The target was adenine phosphoribosyltransferase from a Chloroflexota bacterium: MITSSSTDLSERLKSAITAFPDFPSDGILFRDISPVFADAILLADCVRELSSRFEPIEEIDVVVGIEARGFPLATLMANKLGKPMVMARKSSKLPGERVKVEYELEYGTDSIEIQRNAISEGQNVFIIDDLLATGGTARATTQAILELKANISGYGFIVELSELGGRDVLSSYHLETLVNY

The starting design was a 67-residue helical minibinder: EEPKFTMRQVYNIAERLVKNPDDKESAFAEMTKADLRNLVSLALMVYEPDDEDAQALIDAALEYLAQ

Modelled complex:
């Protein structure tokens, strides 16, 4: 029996992530991830596949979604697990007391924030976003969670841009991505 | 003409120019047309459509390519 495994899903994702050659002009390749979100069956399969790769994911307490395209996936995952979803956002978007982590770019900084009362010490956190580029935002999110004295169960992404090195940045943790470019 | 920069270097240039838009002209002049096409292709995938600074970079790169 041949299972419809991660290989089958990867092919379905590459078909759905429409490539528009020579758009908006010659030599540019626009890859549009939005069809994944527009296909309810494919989207549900992405959530199911990510959750199954962390089995026996035993005790995820909280799902953190990274702003903004990570929020739909994080919400669906949290709902599937019966657990809360928490937003990690760029600065000045969340009210109340926050953990703020600044991270370096080559010529400046950016930041990520999580509300302090959203995650309790000792909780096991799953981090999810749609795309893994350099891993900078995901690492900053990790640092915020560790400052709250919670644990990292792992990371899930739909797309990995392999040449940007995000996997190496997150190499200390369990990381799953569904399709590579 | 072939790219001078790796995709990682192109991403770093894009991040720089999003934060420092006044540097666009000098940075574009150092890039081949292939590098600029890679920059636009990468930025379109990585940045959200409502990221105004990223969209300004994309527009500027497209204008430069059209010259």
């Amino acid at each position: 029996m041949i299972t419809s495994s991660s290989t089958d899903l990867s092919e379905r994702l590459k078909s759905a992530i429409t490539a528009f050659p020579d758009f908006p002009s010659d030599g540019i390749l626009f890859r549009d991830i939005s069809p994944v979100f527009a296909d309810a069956i494919l989207l549900a399969d992405c959530v199911r596949e990510l959750s199954s790769r962390f089995e026996p994911i035993e005790e995820i307490d909280v799902v953190v979604g990274i702003e903004a395209r990570g929020f739909p996936l994080a919400t669906l995952m949290a709902n599937k697990l019966g657990k809360p979803m928490v937003m990690a956002r760029k600065s000045s978007k969340l009210p109340g007391e926050r953990v703020k982590v600044e991270y370096e770019l080559e010529y400046g900084t950016d930041s990520i924030e999580i509300q302090r009362n959203a995650i309790s010490e000792g909780q096991n956190v799953f981090i999810i976003d749609d795309l893994l580029a350099t891993g900078g935002t995901a690492r900053a999110t990790t640092q915020a969670i560790l400052e709250l004295k919670a644990n990292i169960s792992g990371y899930g992404f739909i797309v990995e841009l392999s040449e940007l090195g995000g996997r190496d940045v997150l190499s200390s943790y369990h990381l799953e991505t569904l399709v590579n470019y | 003409e072939e790219p001078k920069f790796t995709m990682r270097q192109v991403y770093n240039i894009a991040e720089r120019l999003v934060k420092n838009p006044d540097d666009k002209e000098s940075a574009f002049a150092e890039m081949t047309k292939a590098d600029l096409r890679n920059l636009v292709s990468l930025a379109l995938m990585v940045y959200e459509p409502d990221d105004e600074d990223a969209q300004a970079l994309i527009d500027a790169a497209l204008e430069y390519l059209a010259q």

The binder's third helix lay along target residues 26 to 31 and reached target R69, L131, L161 and Y181. Its first helix met the target loop containing L105, E106 and Y107, along with target E163 and L164. All structures and outcomes here were computed, and none was measured in a laboratory. Residues belong to the binder unless marked as the target's.

## Trial 1: V40->F and E48->M

V40 rested against target I28, while E48 touched target R69 and hydrogen-bonded to the backbone of target A68. With both changes, the binder was expected to bind far less tightly. No reliable bound arrangement emerged. Crowding by phenylalanine or loss of glutamate's polar contact could have been responsible.

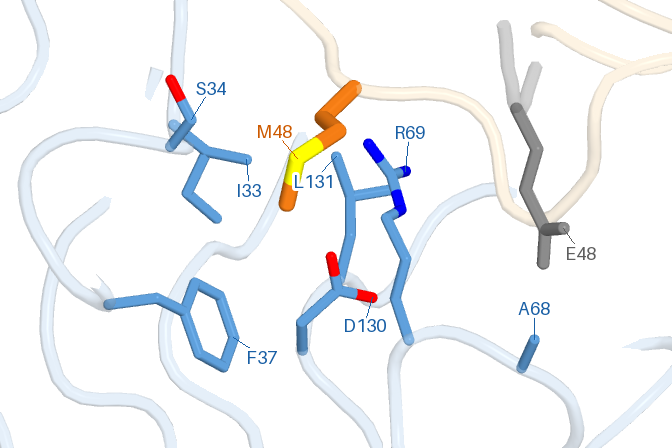
E48->M near target A68 and R69, overlaid on the earlier design's pose, with the old side chain gray, the new one orange and target residues blue. These views use one predicted model apiece and draw its polar contacts as dashes; some don't hold up in repeat predictions, and the text doesn't count them.

## Trial 2: R8->V and R16->I

R8 grazed target E163, L164 and G165, and R16 lay against target Y107. The predicted verdict was no change. V8 met target L164 and I16 spread along target L105 to Y107, but K19 left target L105 and E15 sat near the like-charged target D110. Gains and losses may have cancelled.

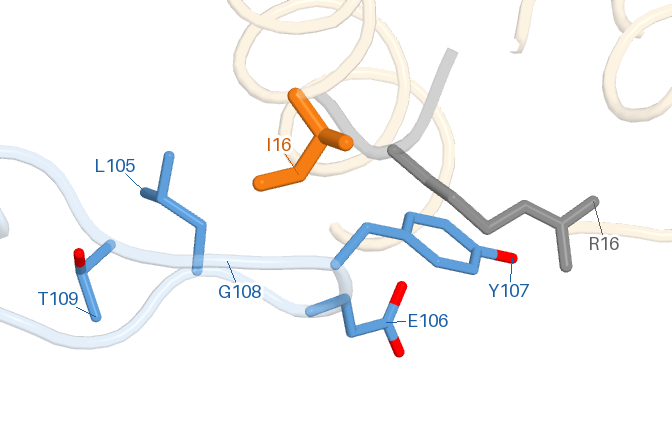
R16->I beside target L105, E106 and Y107.

## Trial 3: M45->F

M45 sat among target R31, L131, L161 and Y181, its backbone hydrogen-bonded to target R69. In the prediction, this variant outperformed the starting design and became the current lead. F45 kept those contacts and added target I17 and V159. A rigid aromatic ring probably filled this largely hydrophobic pocket more completely than methionine.

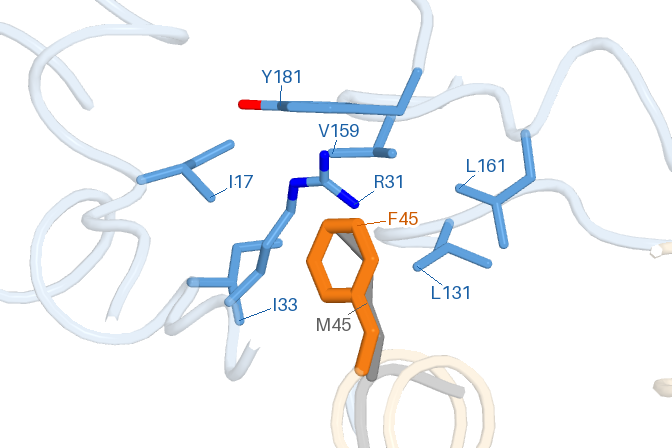
M45->F among target I17, R31, L131, V159, L161 and Y181.

## Trial 4: R16->G

R16 leaned on target Y107. The computed outcome was a gain in binding, and the change was carried forward. G16 made little contact, but L17, D23 and A27 now gathered against target Y107, although E48 lost its hydrogen bonds to the target backbone. Removing the side chain apparently made room for the tyrosine, which isoleucine would not have done.

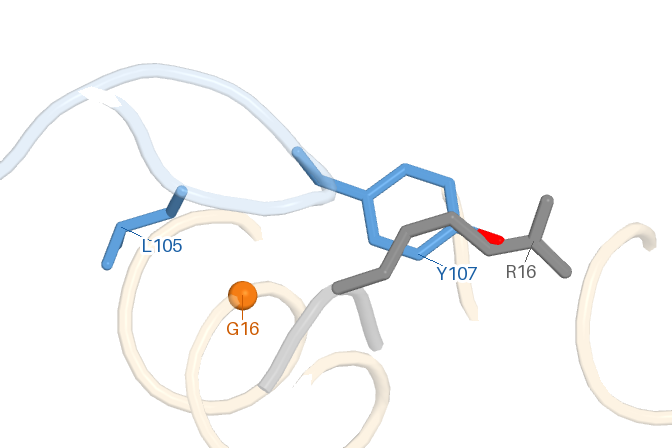
R16->G beside target L105 and Y107.

## Trial 5: F45->Q

F45 occupied the pocket lined by target I17, L131, V159 and L161. With glutamine, predicted binding came out far weaker than for the current lead. The complex could not be modelled with confidence. Burying a polar amide among hydrocarbon side chains was probably too costly.

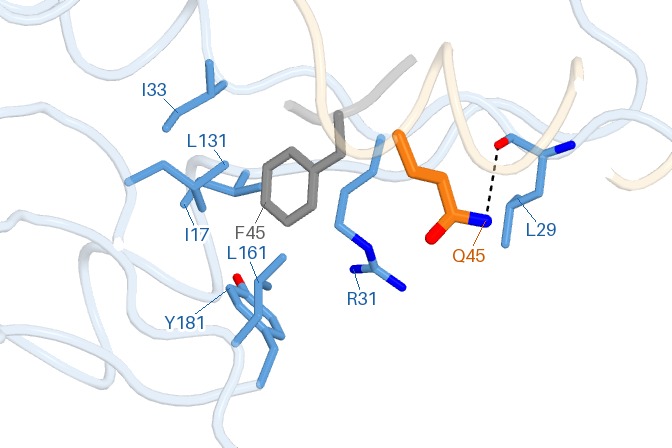
F45->Q near target I17, L131, L161 and Y181.

## Trial 6: A27->L and S41->R

A27 touched target Y107, and S41 hydrogen-bonded to the backbone of target L29. Given these changes, the binder was predicted to bind much worse. R41 touched target L29 without that bond, and L27 still met target Y107 while D23 lost it. Either larger side chain could have disturbed a close fit.

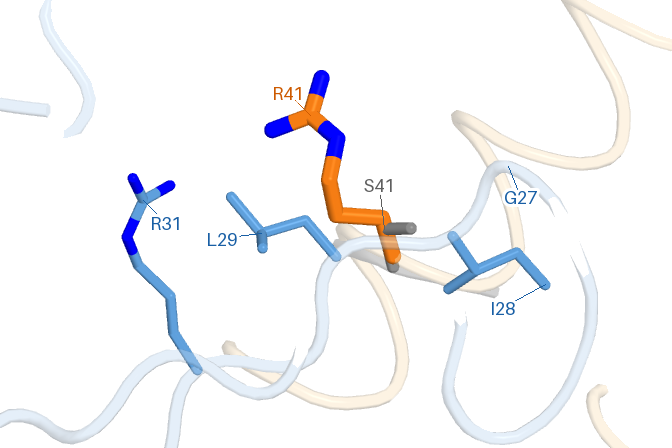
S41->R beside target G27, I28, L29 and R31.

## Trial 7: L65->T

L65, in the fourth helix, only brushed target I28. With threonine, the binder was expected to bind just as tightly. T65 made no lasting contact, and L62 picked up target I28, suggesting that position 65 was peripheral.

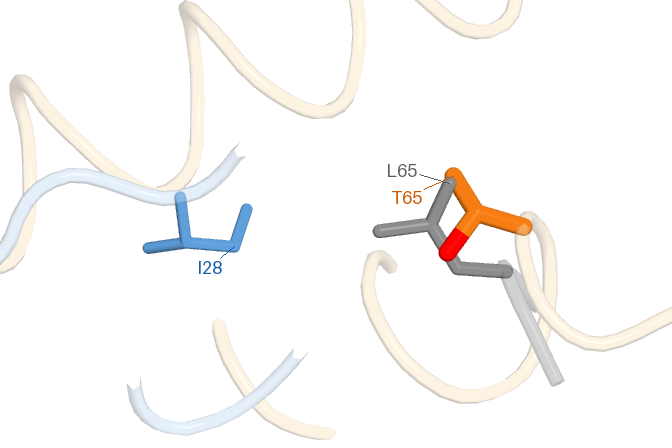
L65->T near target I28.

## Trial 8: S41->M

This time the serine bonded to target L29 was replaced alone. The predicted verdict was severe impairment. No dependable pose was found. Like arginine, methionine is long and lacks a hydroxyl, so this position seemed to need a small group able to bond with the target backbone.

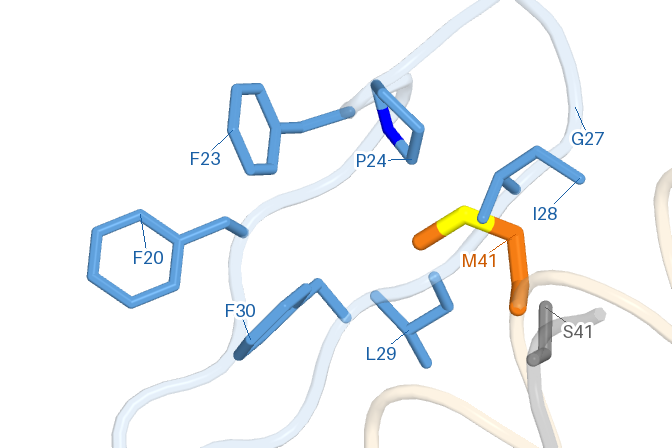
S41->M near target I28, L29 and F30, overlaid on the earlier design's pose.

## Trial 9: E15->Y and L17->A

E15 lay against target L105, and L17 against target Y107. In the prediction, the pair fell far below the current lead. Y15 formed hydrogen bonds with target K90, Y103 and D110, whereas A17 scarcely reached target Y107. Lost leucine packing may have outweighed the new bonds, though neither change was tested alone.

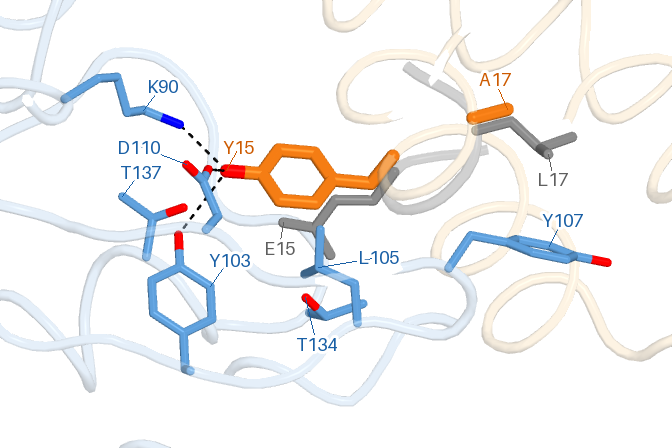
E15->Y and L17->A near target K90, Y103, L105, Y107 and D110.

## Trial 10: G16->R and D23->K

G16 skimmed target L105 and Y107, and D23 rested on that tyrosine. The computed outcome was a loss of binding. R16 reclaimed target Y107, while positions 17, 23 and 27 all lost it. This looked like trial 4 in reverse, although K23 may have contributed.

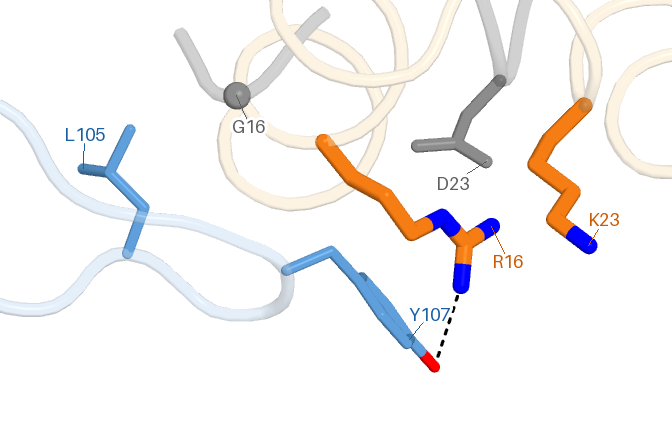
G16->R and D23->K near target L105 and Y107.

## Trial 11: M7->K and R8->L

M7 touched target E163, and R8 touched target L164. Predicted binding came out about equal to the current lead's. K7 formed a salt bridge with target E163 and L8 stayed on target L164, while A27 and V46 lost packing contacts. Those losses, or competition from water, may have offset the bridge.

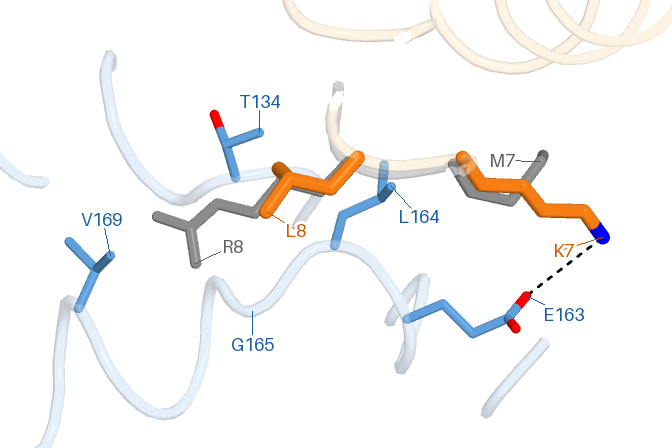
M7->K and R8->L beside target E163 and L164.

## Trial 12: I13->R and A43->L

I13 just reached target E106 and Y107, and A43 had no consistent target contact. With both changes, the binder was predicted to bind better, and it became the current lead. R13 formed a salt bridge with target E106 and lay against target Y107, a pairing suited to arginine's charged tip and long stem. L43 stayed off the target but might have steadied the binder's fold, so neither change could be credited alone.

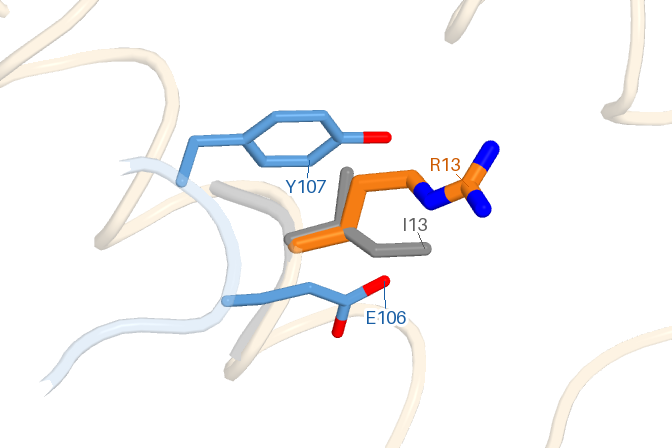
I13->R beside target E106 and Y107.

## Trial 13: K19->R

K19 touched target L105 and formed a salt bridge with target D110. With arginine, the binder was expected to bind about as tightly. R19 only grazed target D110, so the lysine's contacts seemed dispensable.

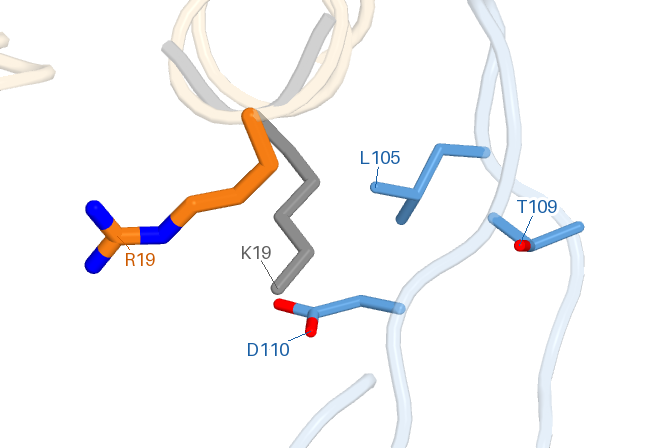
K19->R near target L105, T109 and D110.

## Trial 14: V46->I

V46 touched target L131, and its backbone hydrogen-bonded to target R69. The predicted verdict was no change. I46 kept both interactions and added target L161. The extra carbon evidently fitted but contributed little.

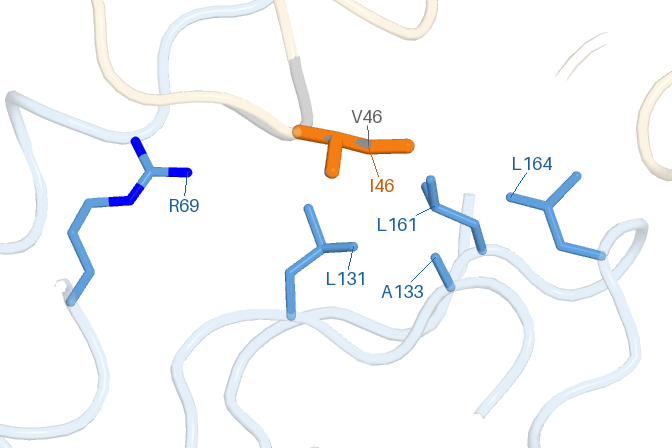
V46->I beside target R69, L131 and L161.

## Trial 15: R8->H and D23->A

R8 rested on target L164, and D23 on target Y107. In the prediction, this variant matched the current lead. H8 added a hydrogen bond to the backbone of target L164, and A23 still touched the tyrosine. Neither original charge appeared essential.

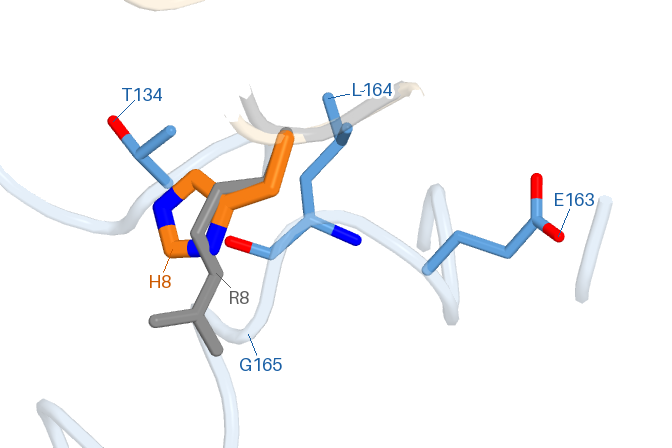
R8->H near target E163, L164 and G165.

## Trial 16: R8->M and F45->Y

R8 lay on target L164, while F45 filled the hydrophobic pocket. The computed outcome was a loss of binding. M8 kept its contact, but Y45 lost target V159 and V46 lost target L131. Since position 8 had tolerated varied residues, the tyrosine's hydroxyl was the likelier cause, though it was not tested alone.

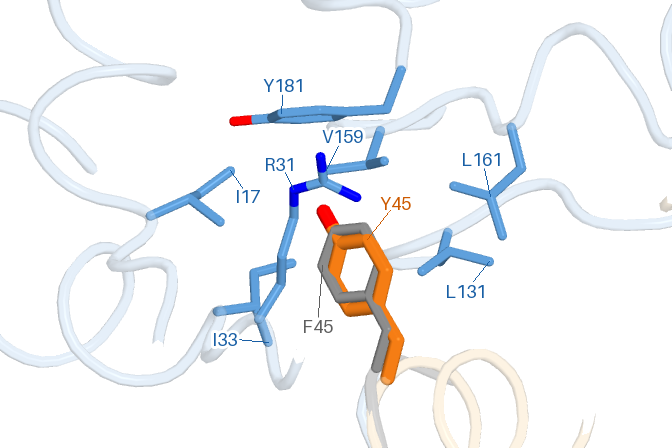
F45->Y among target I17, L131, V159, L161 and Y181.

## Trial 17: S41->T

S41 held its hydrogen bond to the backbone of target L29. With threonine, predicted binding came out level with the current lead's. T41 preserved the bond and also nestled against that leucine. Unlike methionine and arginine, it offered a hydroxyl on a short side chain, which probably explained the tolerance.

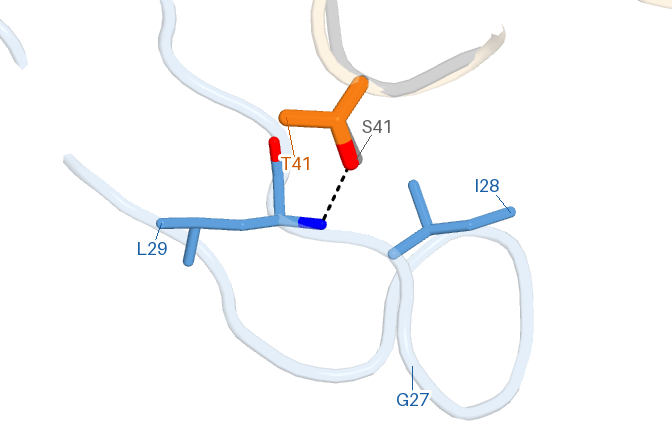
S41->T beside target G27, I28 and L29.

## Trial 18: A27->F

A27 lightly touched target Y107 in the current lead. Given phenylalanine, the binder was predicted to bind worse. F27 pressed against the tyrosine, but R13 and D23 lost contact with it. The bulky ring probably displaced these neighbours, and leucine here had also coincided with D23 losing its contact.

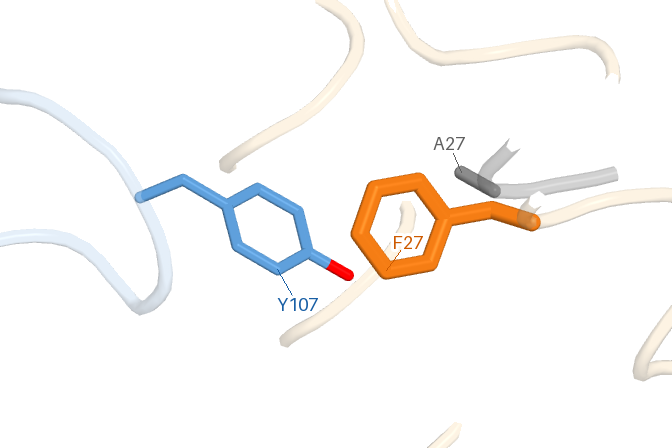
A27->F beside target Y107.

## What this target wants

The best design came from trial 12 and carried I13->R, R16->G, A43->L and M45->F. It was predicted to bind far better than the starting design, with a confidently modelled interface.

Its sequence was: EEPKFTMRQVYNRAEGLVKNPDDKESAFAEMTKADLRNLVSLLLFVYEPDDEDAQALIDAALEYLAQ

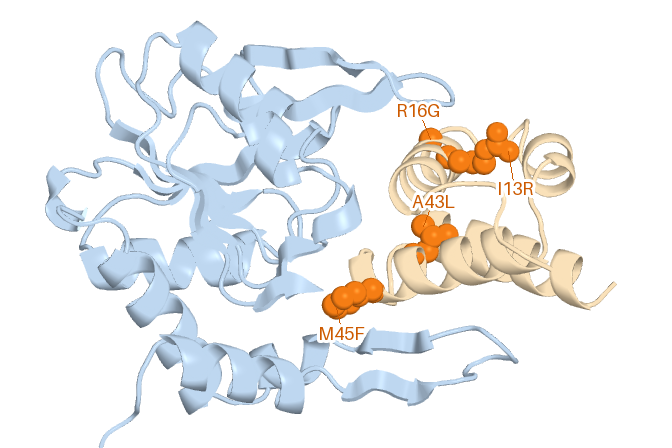
The final complex, with the target pale blue, the binder pale orange and the side chains that differ from the start as orange spheres.

The predictions favored two anchors on the third helix. Position 45 did best with phenylalanine in the pocket formed by target I17, L131, V159 and L161. Position 41 needed a small hydroxyl side chain, serine or threonine, bonded to the backbone of target L29.

Around target Y107, the predictions favored leaving room, with glycine at 16 and alanine at 27, so that L17 and its neighbours could close in. They also favored R13, paired with target E106, when introduced together with L43. Positions 7, 8, 19, 46 and 65 accepted alternatives without a predicted gain.

The predictions argued against polar groups at 45, long side chains at 41 and bulk at 27, as well as the pairs V40->F with E48->M and E15->Y with L17->A. Extra hydrogen bonds or salt bridges were not enough to ensure better predicted binding, especially when existing packing was lost.